# Side-chain replacements in a minibinder for a prenyltransferase

Our target is a prenyltransferase.

Target sequence: MRNLSKNQVKKIKDFVFKNGRLLERNLFLYFFENGNKDAVIKALLAYQNLDGGFGNGIEPDLLCPDSTAIGAETAMYILDLLEYVDNEITDHLFAWIIKEQNEEGYINHPPKNLYNYPFQEWWSNPDDLRIFALSGFLKKWGLKDATFFEKVKYFYSNSSLPNEFTFYEYPYFIYLKYLGKNKEEKKMLQQIINQFPSIFEKNKEHYPLFGRHWYHALDIVDKKVVENEADNFLNGLKDDGGLKIIYQNFPWWRPIWTLDGLIIAKIWGIIDFQSD

Starting minibinder: MEKKKKEIKELIEDLKDMLEYLDDESSFQPVISVALLYFRLLGKPYDFGDIDFSKGPQEIIKDLIKELEKEL

Here is the predicted structure of the unmutated complex.
Amino acid sequence: MRNLSKNQVKKIKDFVFKNGRLLERNLFLYFFENGNKDAVIKALLAYQNLDGGFGNGIEPDLLCPDSTAIGAETAMYILDLLEYVDNEITDHLFAWIIKEQNEEGYINHPPKNLYNYPFQEWWSNPDDLRIFALSGFLKKWGLKDATFFEKVKYFYSNSSLPNEFTFYEYPYFIYLKYLGKNKEEKKMLQQIINQFPSIFEKNKEHYPLFGRHWYHALDIVDKKVVENEADNFLNGLKDDGGLKIIYQNFPWWRPIWTLDGLIIAKIWGIIDFQSD
Amino acid sequence: MEKKKKEIKELIEDLKDMLEYLDDESSFQPVISVALLYFRLLGKPYDFGDIDFSKGPQEIIKDLIKELEKEL
């Protein structure tokens, strides 16, 4: 059994509280110290716009106030962790997603005001595949809008999938998991699943299994792969309590991905959290 | 009015708790996140130019607490 002692969890807490946002602090308190779910929801709500979408730096390297598909995905991930759906927040978010879906089936990116605020260079590029990640959450949450899902399937049918999967194709995995129905799609899903050991090992320091990007994979990943990734998470924790620096110039990701890994490990019961 | 003051008091307590953990090596992301809440709670425009980032994160948080306390 893999374990984290009370002292190890305290080091992680200190790191997250030293370097993380109010959102990360409240998420930690909720999952590990009987904190108030309402405190997390209030912190998350600060990023929601009047149009129902999410922006305002919910993605910490995209400070534009405008709502984006990546902001929506981040919000949906947190809402799913909280099991906080079928409420006014998610109703407004659904309305924004459906309104912004274009005729080709995705949500346009970058947002209108991108260049007026700080952002990492990759956020100036198209982000069309994000619609697949959003559609996975929407399907999981029981959205019944046939037109929306038909447009998503249309966009997928026009996509070119590579034979070899890397991290960058994780939205295709989400689409195939939740919306894939025919023989070809089920076969492709299995081919991606078969590649997971290679994908996670090659990306363990950047995009680990115990993280938000592969959140949807955890309930179908082979047990041996999950155990290896638990070892990778534990071995990746530095003396200061955080995961290794993933990008040297972007230290703000360390508290977020550290906390993601810790929360996911707790929810899935993969690592034993020792109390006093 | 009373709901707003309750939210201001709660934010002040969150900021005081943050100060227990912040140090000279902390990133500005803690500050950015609470500045967003500060602007929204006080009905101010979303303008990080009003924050003096020549100060360290701890000093900025102390200044925000003082500004919030004026609203009580």

Every structure we discuss is predicted, and every change in binding is a computer model's judgement of those structures rather than a measurement.

## Glutamine 29 to glutamate

Our first candidate changes glutamine 29 to glutamate in the binder's second helix. It underperforms in silico against the starting design, which remains our reference.

Gln29 packs against the target's Trp252 and hydrogen-bonds to the backbone of its Pro60. Glutamate keeps the packing but loses the bond, plausibly because a carboxylate has no hydrogen to offer a backbone carbonyl. Further along the helix, binder Ser33 and Leu36 let go of target Leu22 and Ala46, respectively.

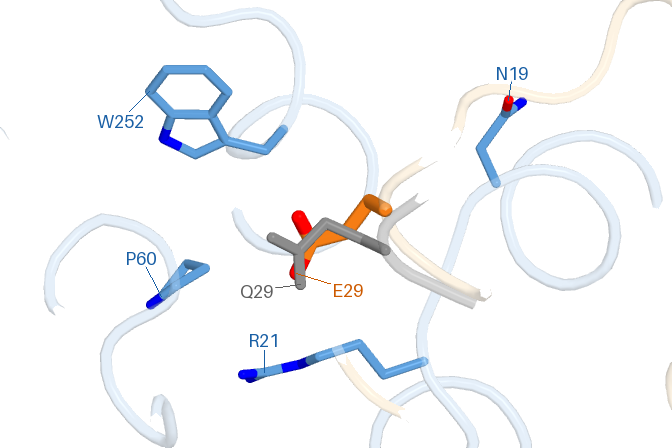
Glutamine 29 to glutamate, with the old side chain in gray, the new one in orange, and target Asn19, Arg21, Pro60 and Trp252 in blue. Dashes in these pictures mark polar contacts in a single prediction; the text counts only contacts that most of the models share.

## Leucine 11 to glycine and valine 34 to leucine

Next come two replacements together, leucine 11 to glycine and valine 34 to leucine. The pair is predicted to diminish binding greatly, so we keep the reference.

Position 11, in the first helix, has no lasting target contact either way. Position 34, in the second, rests on target Leu22 both before and after. Glycine may destabilize the helix, or leucine may crowd the interface, but we cannot separate the two effects.

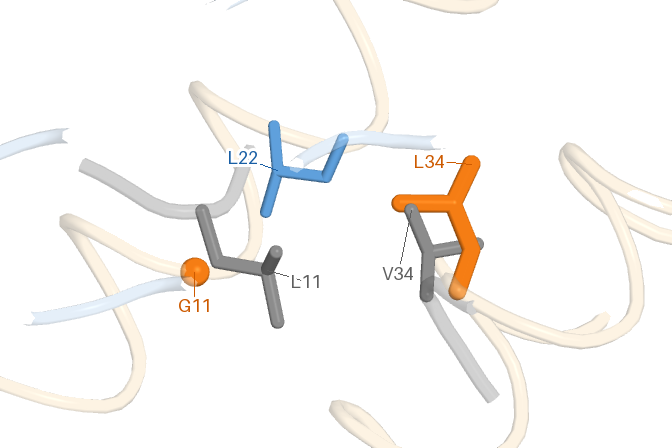
Valine 34 to leucine and leucine 11 to glycine, shown with target Leu22.

## Aspartate 17 to phenylalanine

In the first helix, we now change aspartate 17 to phenylalanine. This candidate comes out far behind in the prediction and is dropped.

The aspartate only grazes target Arg25, whereas the ring packs against target Phe17 and Leu29. Meanwhile, binder Ser33 loses its backbone bond to target Leu22, and binder Leu36 leaves target Ala46 and Tyr47. Perhaps making room for the ring unseats the second helix, costing more than the new packing repays.

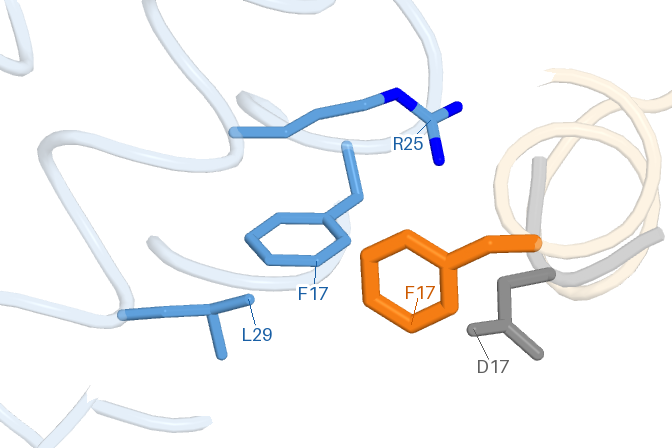
Aspartate 17 to phenylalanine, beside target Phe17, Arg25 and Leu29.

## Glutamate 10 to glutamine

What about changing glutamate 10 to glutamine, earlier in that helix? The candidate is about level with the reference in the prediction, and we do not adopt it.

Glu10 forms a salt bridge with target Lys42, while the neutral glutamine finds no regular partner. The bridge therefore seems dispensable, perhaps because water competes well for charges at a surface.

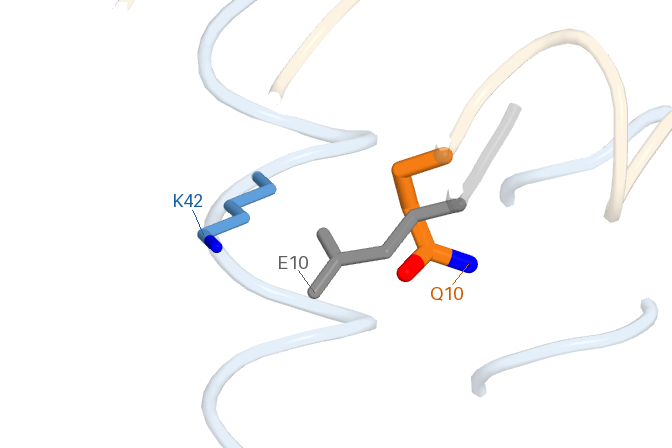
Glutamate 10 to glutamine, near target Lys42.

## Tyrosine 46 to arginine

Moving to the loop after the second helix, we change tyrosine 46 to arginine. Predicted binding is essentially unchanged, and the reference stays.

Tyr46 packs on target Pro65 and hydrogen-bonds to the backbone of target Leu63. Arginine bonds to target Asn56 instead, while binder Arg40 shifts its backbone bond from target Ala46 to Leu45. This looks like an even trade between polar contacts.

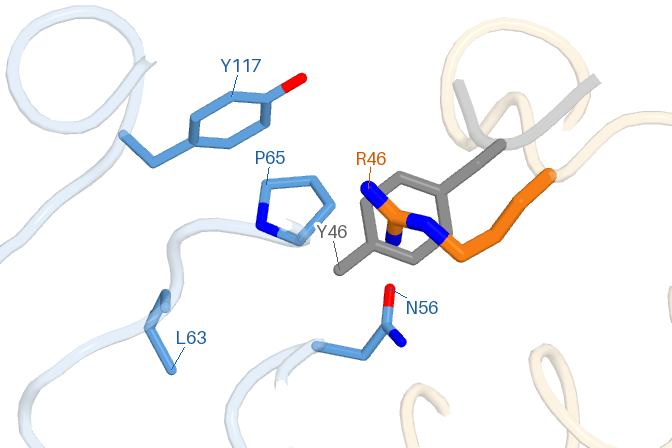
Tyrosine 46 to arginine, among target Asn56, Leu63, Pro65 and Tyr117.

## Glutamate 10 to leucine and aspartate 23 to serine

This candidate combines glutamate 10 to leucine with aspartate 23 to serine. It is a poorer predicted binder, and neither replacement goes forward.

Leu10 gives up the salt bridge to target Lys42. In the loop following the first helix, Asp23 packs against target Lys18 and pairs with its charge, but serine hardly reaches it. Since glutamine at position 10 is tolerated, we might suspect the lost Lys18 bridge, although leucine could carry a cost of its own.

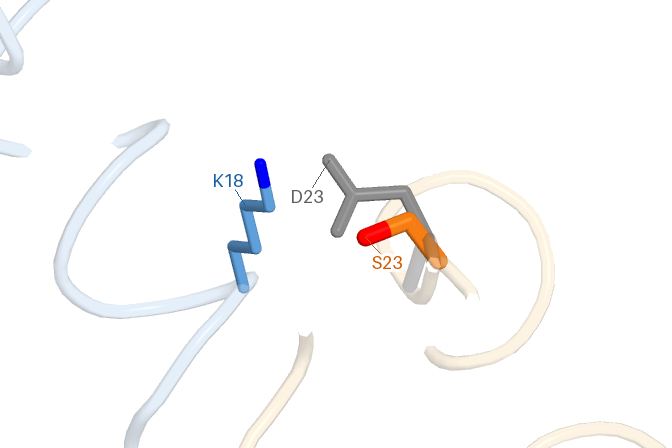
Aspartate 23 to serine, next to target Lys18.

## Glycine 49 to asparagine

Back in the loop after the second helix, we change glycine 49 to asparagine. The result outperforms the reference in silico and takes its place.

Neither residue makes sustained contact with the target. Nearby, binder Tyr46 gains a hydrogen bond to the backbone of target Asn56, and binder Arg40 stops packing on target Ala46. Asparagine may restrain the loop in a useful shape, but the contacts offer no direct explanation.

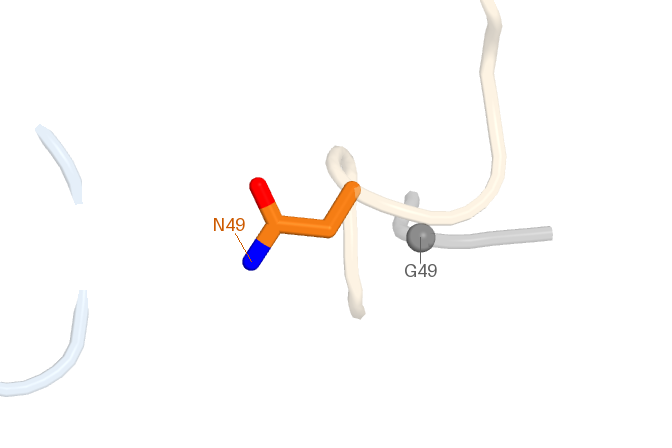
Glycine 49 to asparagine, with no target residue close enough to draw.

## Arginine 40 to asparagine

With Asn49 in place, we change arginine 40 to asparagine in the second helix. This candidate is predicted to bind more weakly, so arginine stays.

Arg40 hydrogen-bonds to the backbone of target Ala46. Asparagine holds on to nothing in the target, and binder Tyr46 also loses its bond to the backbone of target Leu63. Asparagine can donate hydrogen bonds, but here it probably lacks the reach.

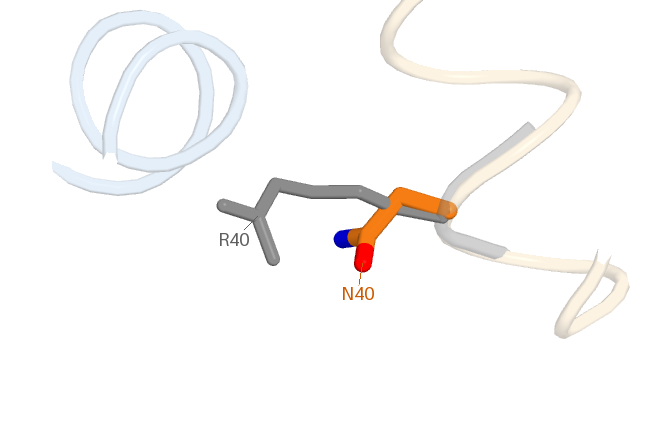
Arginine 40 to asparagine, with the old binder laid onto the new pose and no target residue close enough to draw.

## Lysine 4 to arginine and serine 27 to glycine

Now we pair lysine 4 to arginine with serine 27 to glycine. Together they are predicted to boost binding, and both enter the new reference.

Position 4, in the first helix, has no persistent target contact with either side chain. Ser27, in the loop between the first two helices, makes a backbone hydrogen bond with target Asn19, which glycine merely brushes. Elsewhere, binder Arg40 regains its packing on target Ala46. Glycine might ease the turn, but these contacts do not clearly explain the gain, and neither replacement can claim it alone.

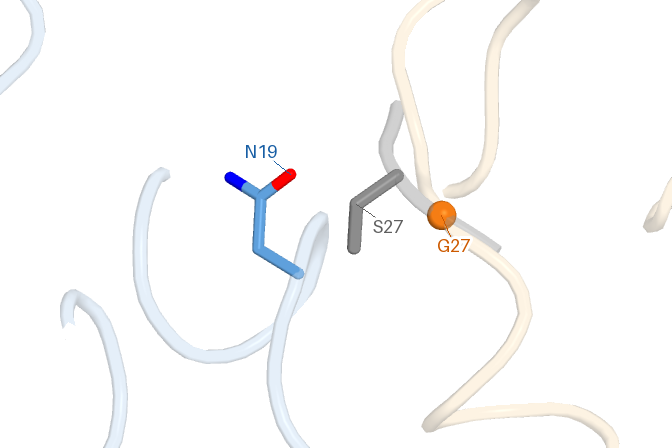
Serine 27 to glycine, beside target Asn19.

## Valine 34 to phenylalanine

Returning to the second helix, we change valine 34 to phenylalanine. The candidate is a much poorer predicted binder, and we retain valine.

The ring packs on target Leu22 just as valine does. However, binder Met18 loses its own contact with that leucine, and binder Ser26 loses its bond to the backbone of target Lys18. The space seems to suit a compact side chain, a reading that also fits the earlier paired candidate containing Leu34.

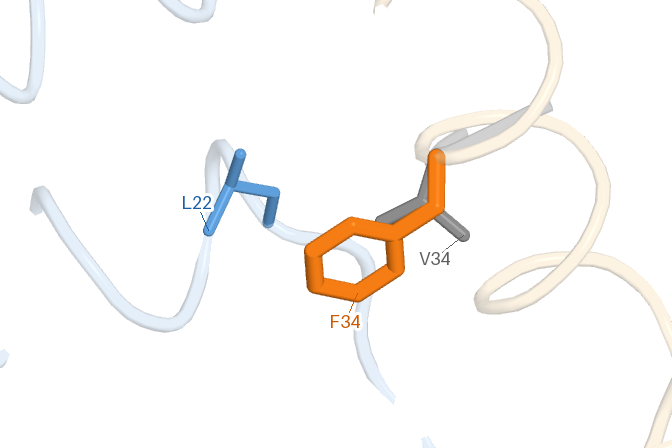
Valine 34 to phenylalanine, against target Leu22.

## Aspartate 14 to phenylalanine

Our next replacement is aspartate 14 to phenylalanine, in the first helix. In silico it underperforms by a wide margin, leaving the reference in place.

Asp14 lies against target Leu22, and phenylalanine covers both that residue and target Arg25. Binder Leu37 also gains contact with Leu22, but binder Met18 and Val34 lose it, and the salt bridge from binder Glu10 to target Lys42 breaks. The ring appears to displace neighbors that already fit.

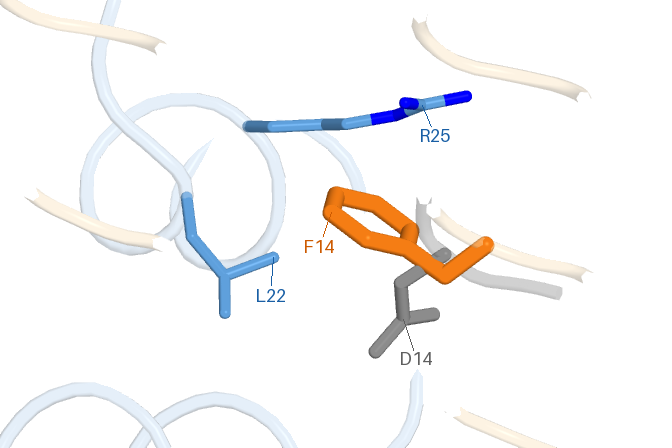
Aspartate 14 to phenylalanine, with target Leu22 and Arg25.

## Leucine 37 to methionine

In the second helix, we change leucine 37 to methionine. This candidate comes out ahead in the prediction and becomes the reference.

Leucine packs on target Ala46, while methionine lies against target Lys42 and Ala43. Binder Glu7 gains a salt bridge to Lys42, and binder Arg40 now packs on target Leu45 and bonds to its backbone. Some packing is lost, including that of binder Leu36 on target Ala46. On balance, the flexible, unbranched methionine seems to fit this target helix more comfortably.

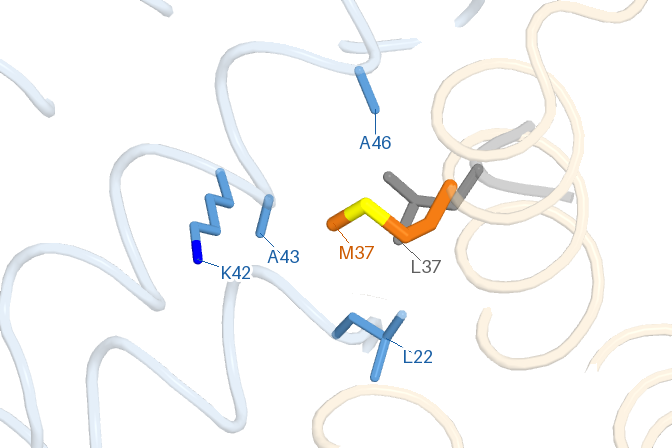
Leucine 37 to methionine, among target Leu22, Lys42, Ala43 and Ala46.

## Proline 30 to alanine and serine 54 to proline

Here we combine proline 30 to alanine with serine 54 to proline. The prediction puts this candidate behind the reference, so we keep neither replacement.

Pro30, early in the second helix, nestles against target Asn19 and Gly20. Alanine only skims target Gly20 and Arg21. Position 54, in a loop, makes no stable target contact before or after. Losing the snug ring at position 30 could explain the decline, but so could stiffening that loop with a new proline.

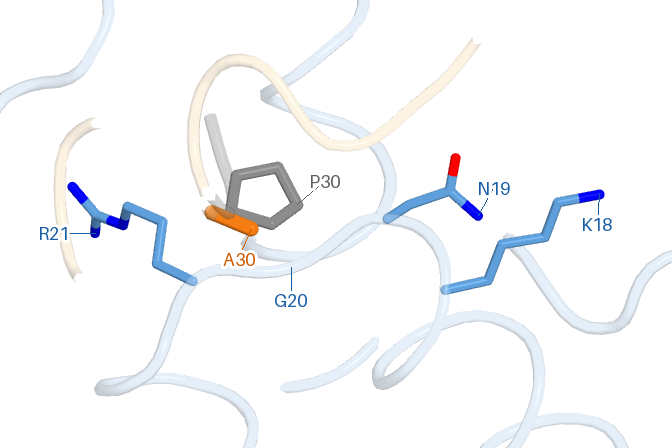
Proline 30 to alanine, beside target Lys18, Asn19, Gly20 and Arg21.

## Arginine 40 to lysine

We now change arginine 40 to lysine, preserving the charge. The candidate is predicted to bind more weakly and is set aside.

In this reference, Arg40 bonds to the backbone of target Leu45 and Gln48, and packs on Leu45 and Ala46. Lysine bonds to the backbone of Ala46 and Gln48 and still packs on Ala46, but abandons Leu45. Binder Met37 and Glu7 also lose their hold on target Lys42. Taken with the asparagine result, this suggests that arginine's reach and broad hydrogen-bonding head matter beyond its charge.

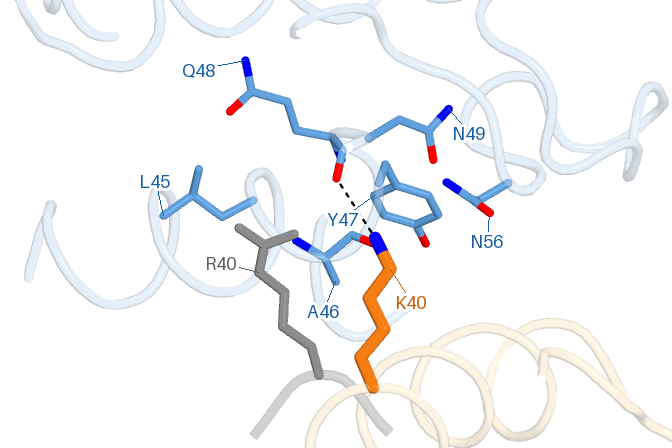
Arginine 40 to lysine, with target Leu45, Ala46, Tyr47, Gln48, Asn49 and Asn56.

## Glutamine 29 to glycine

At the near end of the second helix, we change glutamine 29 to glycine. This is predicted to diminish binding sharply, and the reference stands.

Gln29 bonds to the backbone of target Pro60 and packs against both Pro60 and Trp252. Glycine scarcely meets target Arg21 and Trp252, and may also loosen the helix. Recall that glutamate keeps the Trp252 packing and suffers less against its own reference. We can infer that both the body of glutamine and its amide contribute.

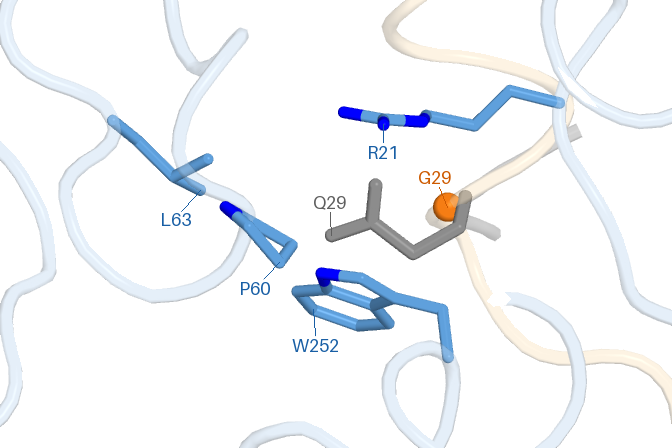
Glutamine 29 to glycine, near target Arg21, Pro60, Leu63 and Trp252.

## What the predictions favor

Our best design carries lysine 4 to arginine, serine 27 to glycine, leucine 37 to methionine and glycine 49 to asparagine. It is a far better predicted binder than the starting design, and its interface is modelled with confidence.

Final sequence: MEKRKKEIKELIEDLKDMLEYLDDESGFQPVISVALMYFRLLGKPYDFNDIDFSKGPQEIIKDLIKELEKEL

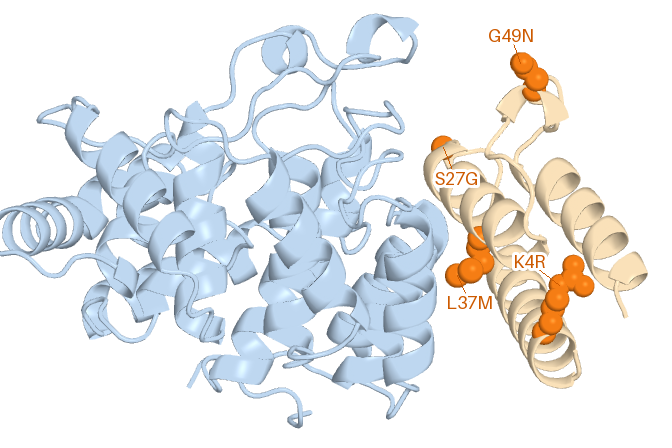
The final complex, with the target in pale blue, the binder in pale orange, and side chains that differ from the start as orange spheres.

The binder's second helix carries much of the modelled interface. The predictions favor glutamine at position 29, bonding to the backbone of target Pro60 beside Trp252, and compact valine at 34 against target Leu22. They favor flexible methionine at 37 against target Lys42 and Ala43, and arginine at 40 reaching the backbone of target Leu45 and Gln48.

More tentatively, they support keeping binder Pro30 against target Asn19 and Gly20, and an acidic residue at 23 beside target Lys18. Away from direct contact, they prefer asparagine to glycine at 49. Positions 10 and 46 appear more forgiving, accepting glutamine and arginine, respectively.

The predictions discourage shortening or swapping the hydrogen-bond donors at 29 and 40. They also discourage phenylalanine at 14, 17 or 34, where the ring touches the target but seems to dislodge its neighbors.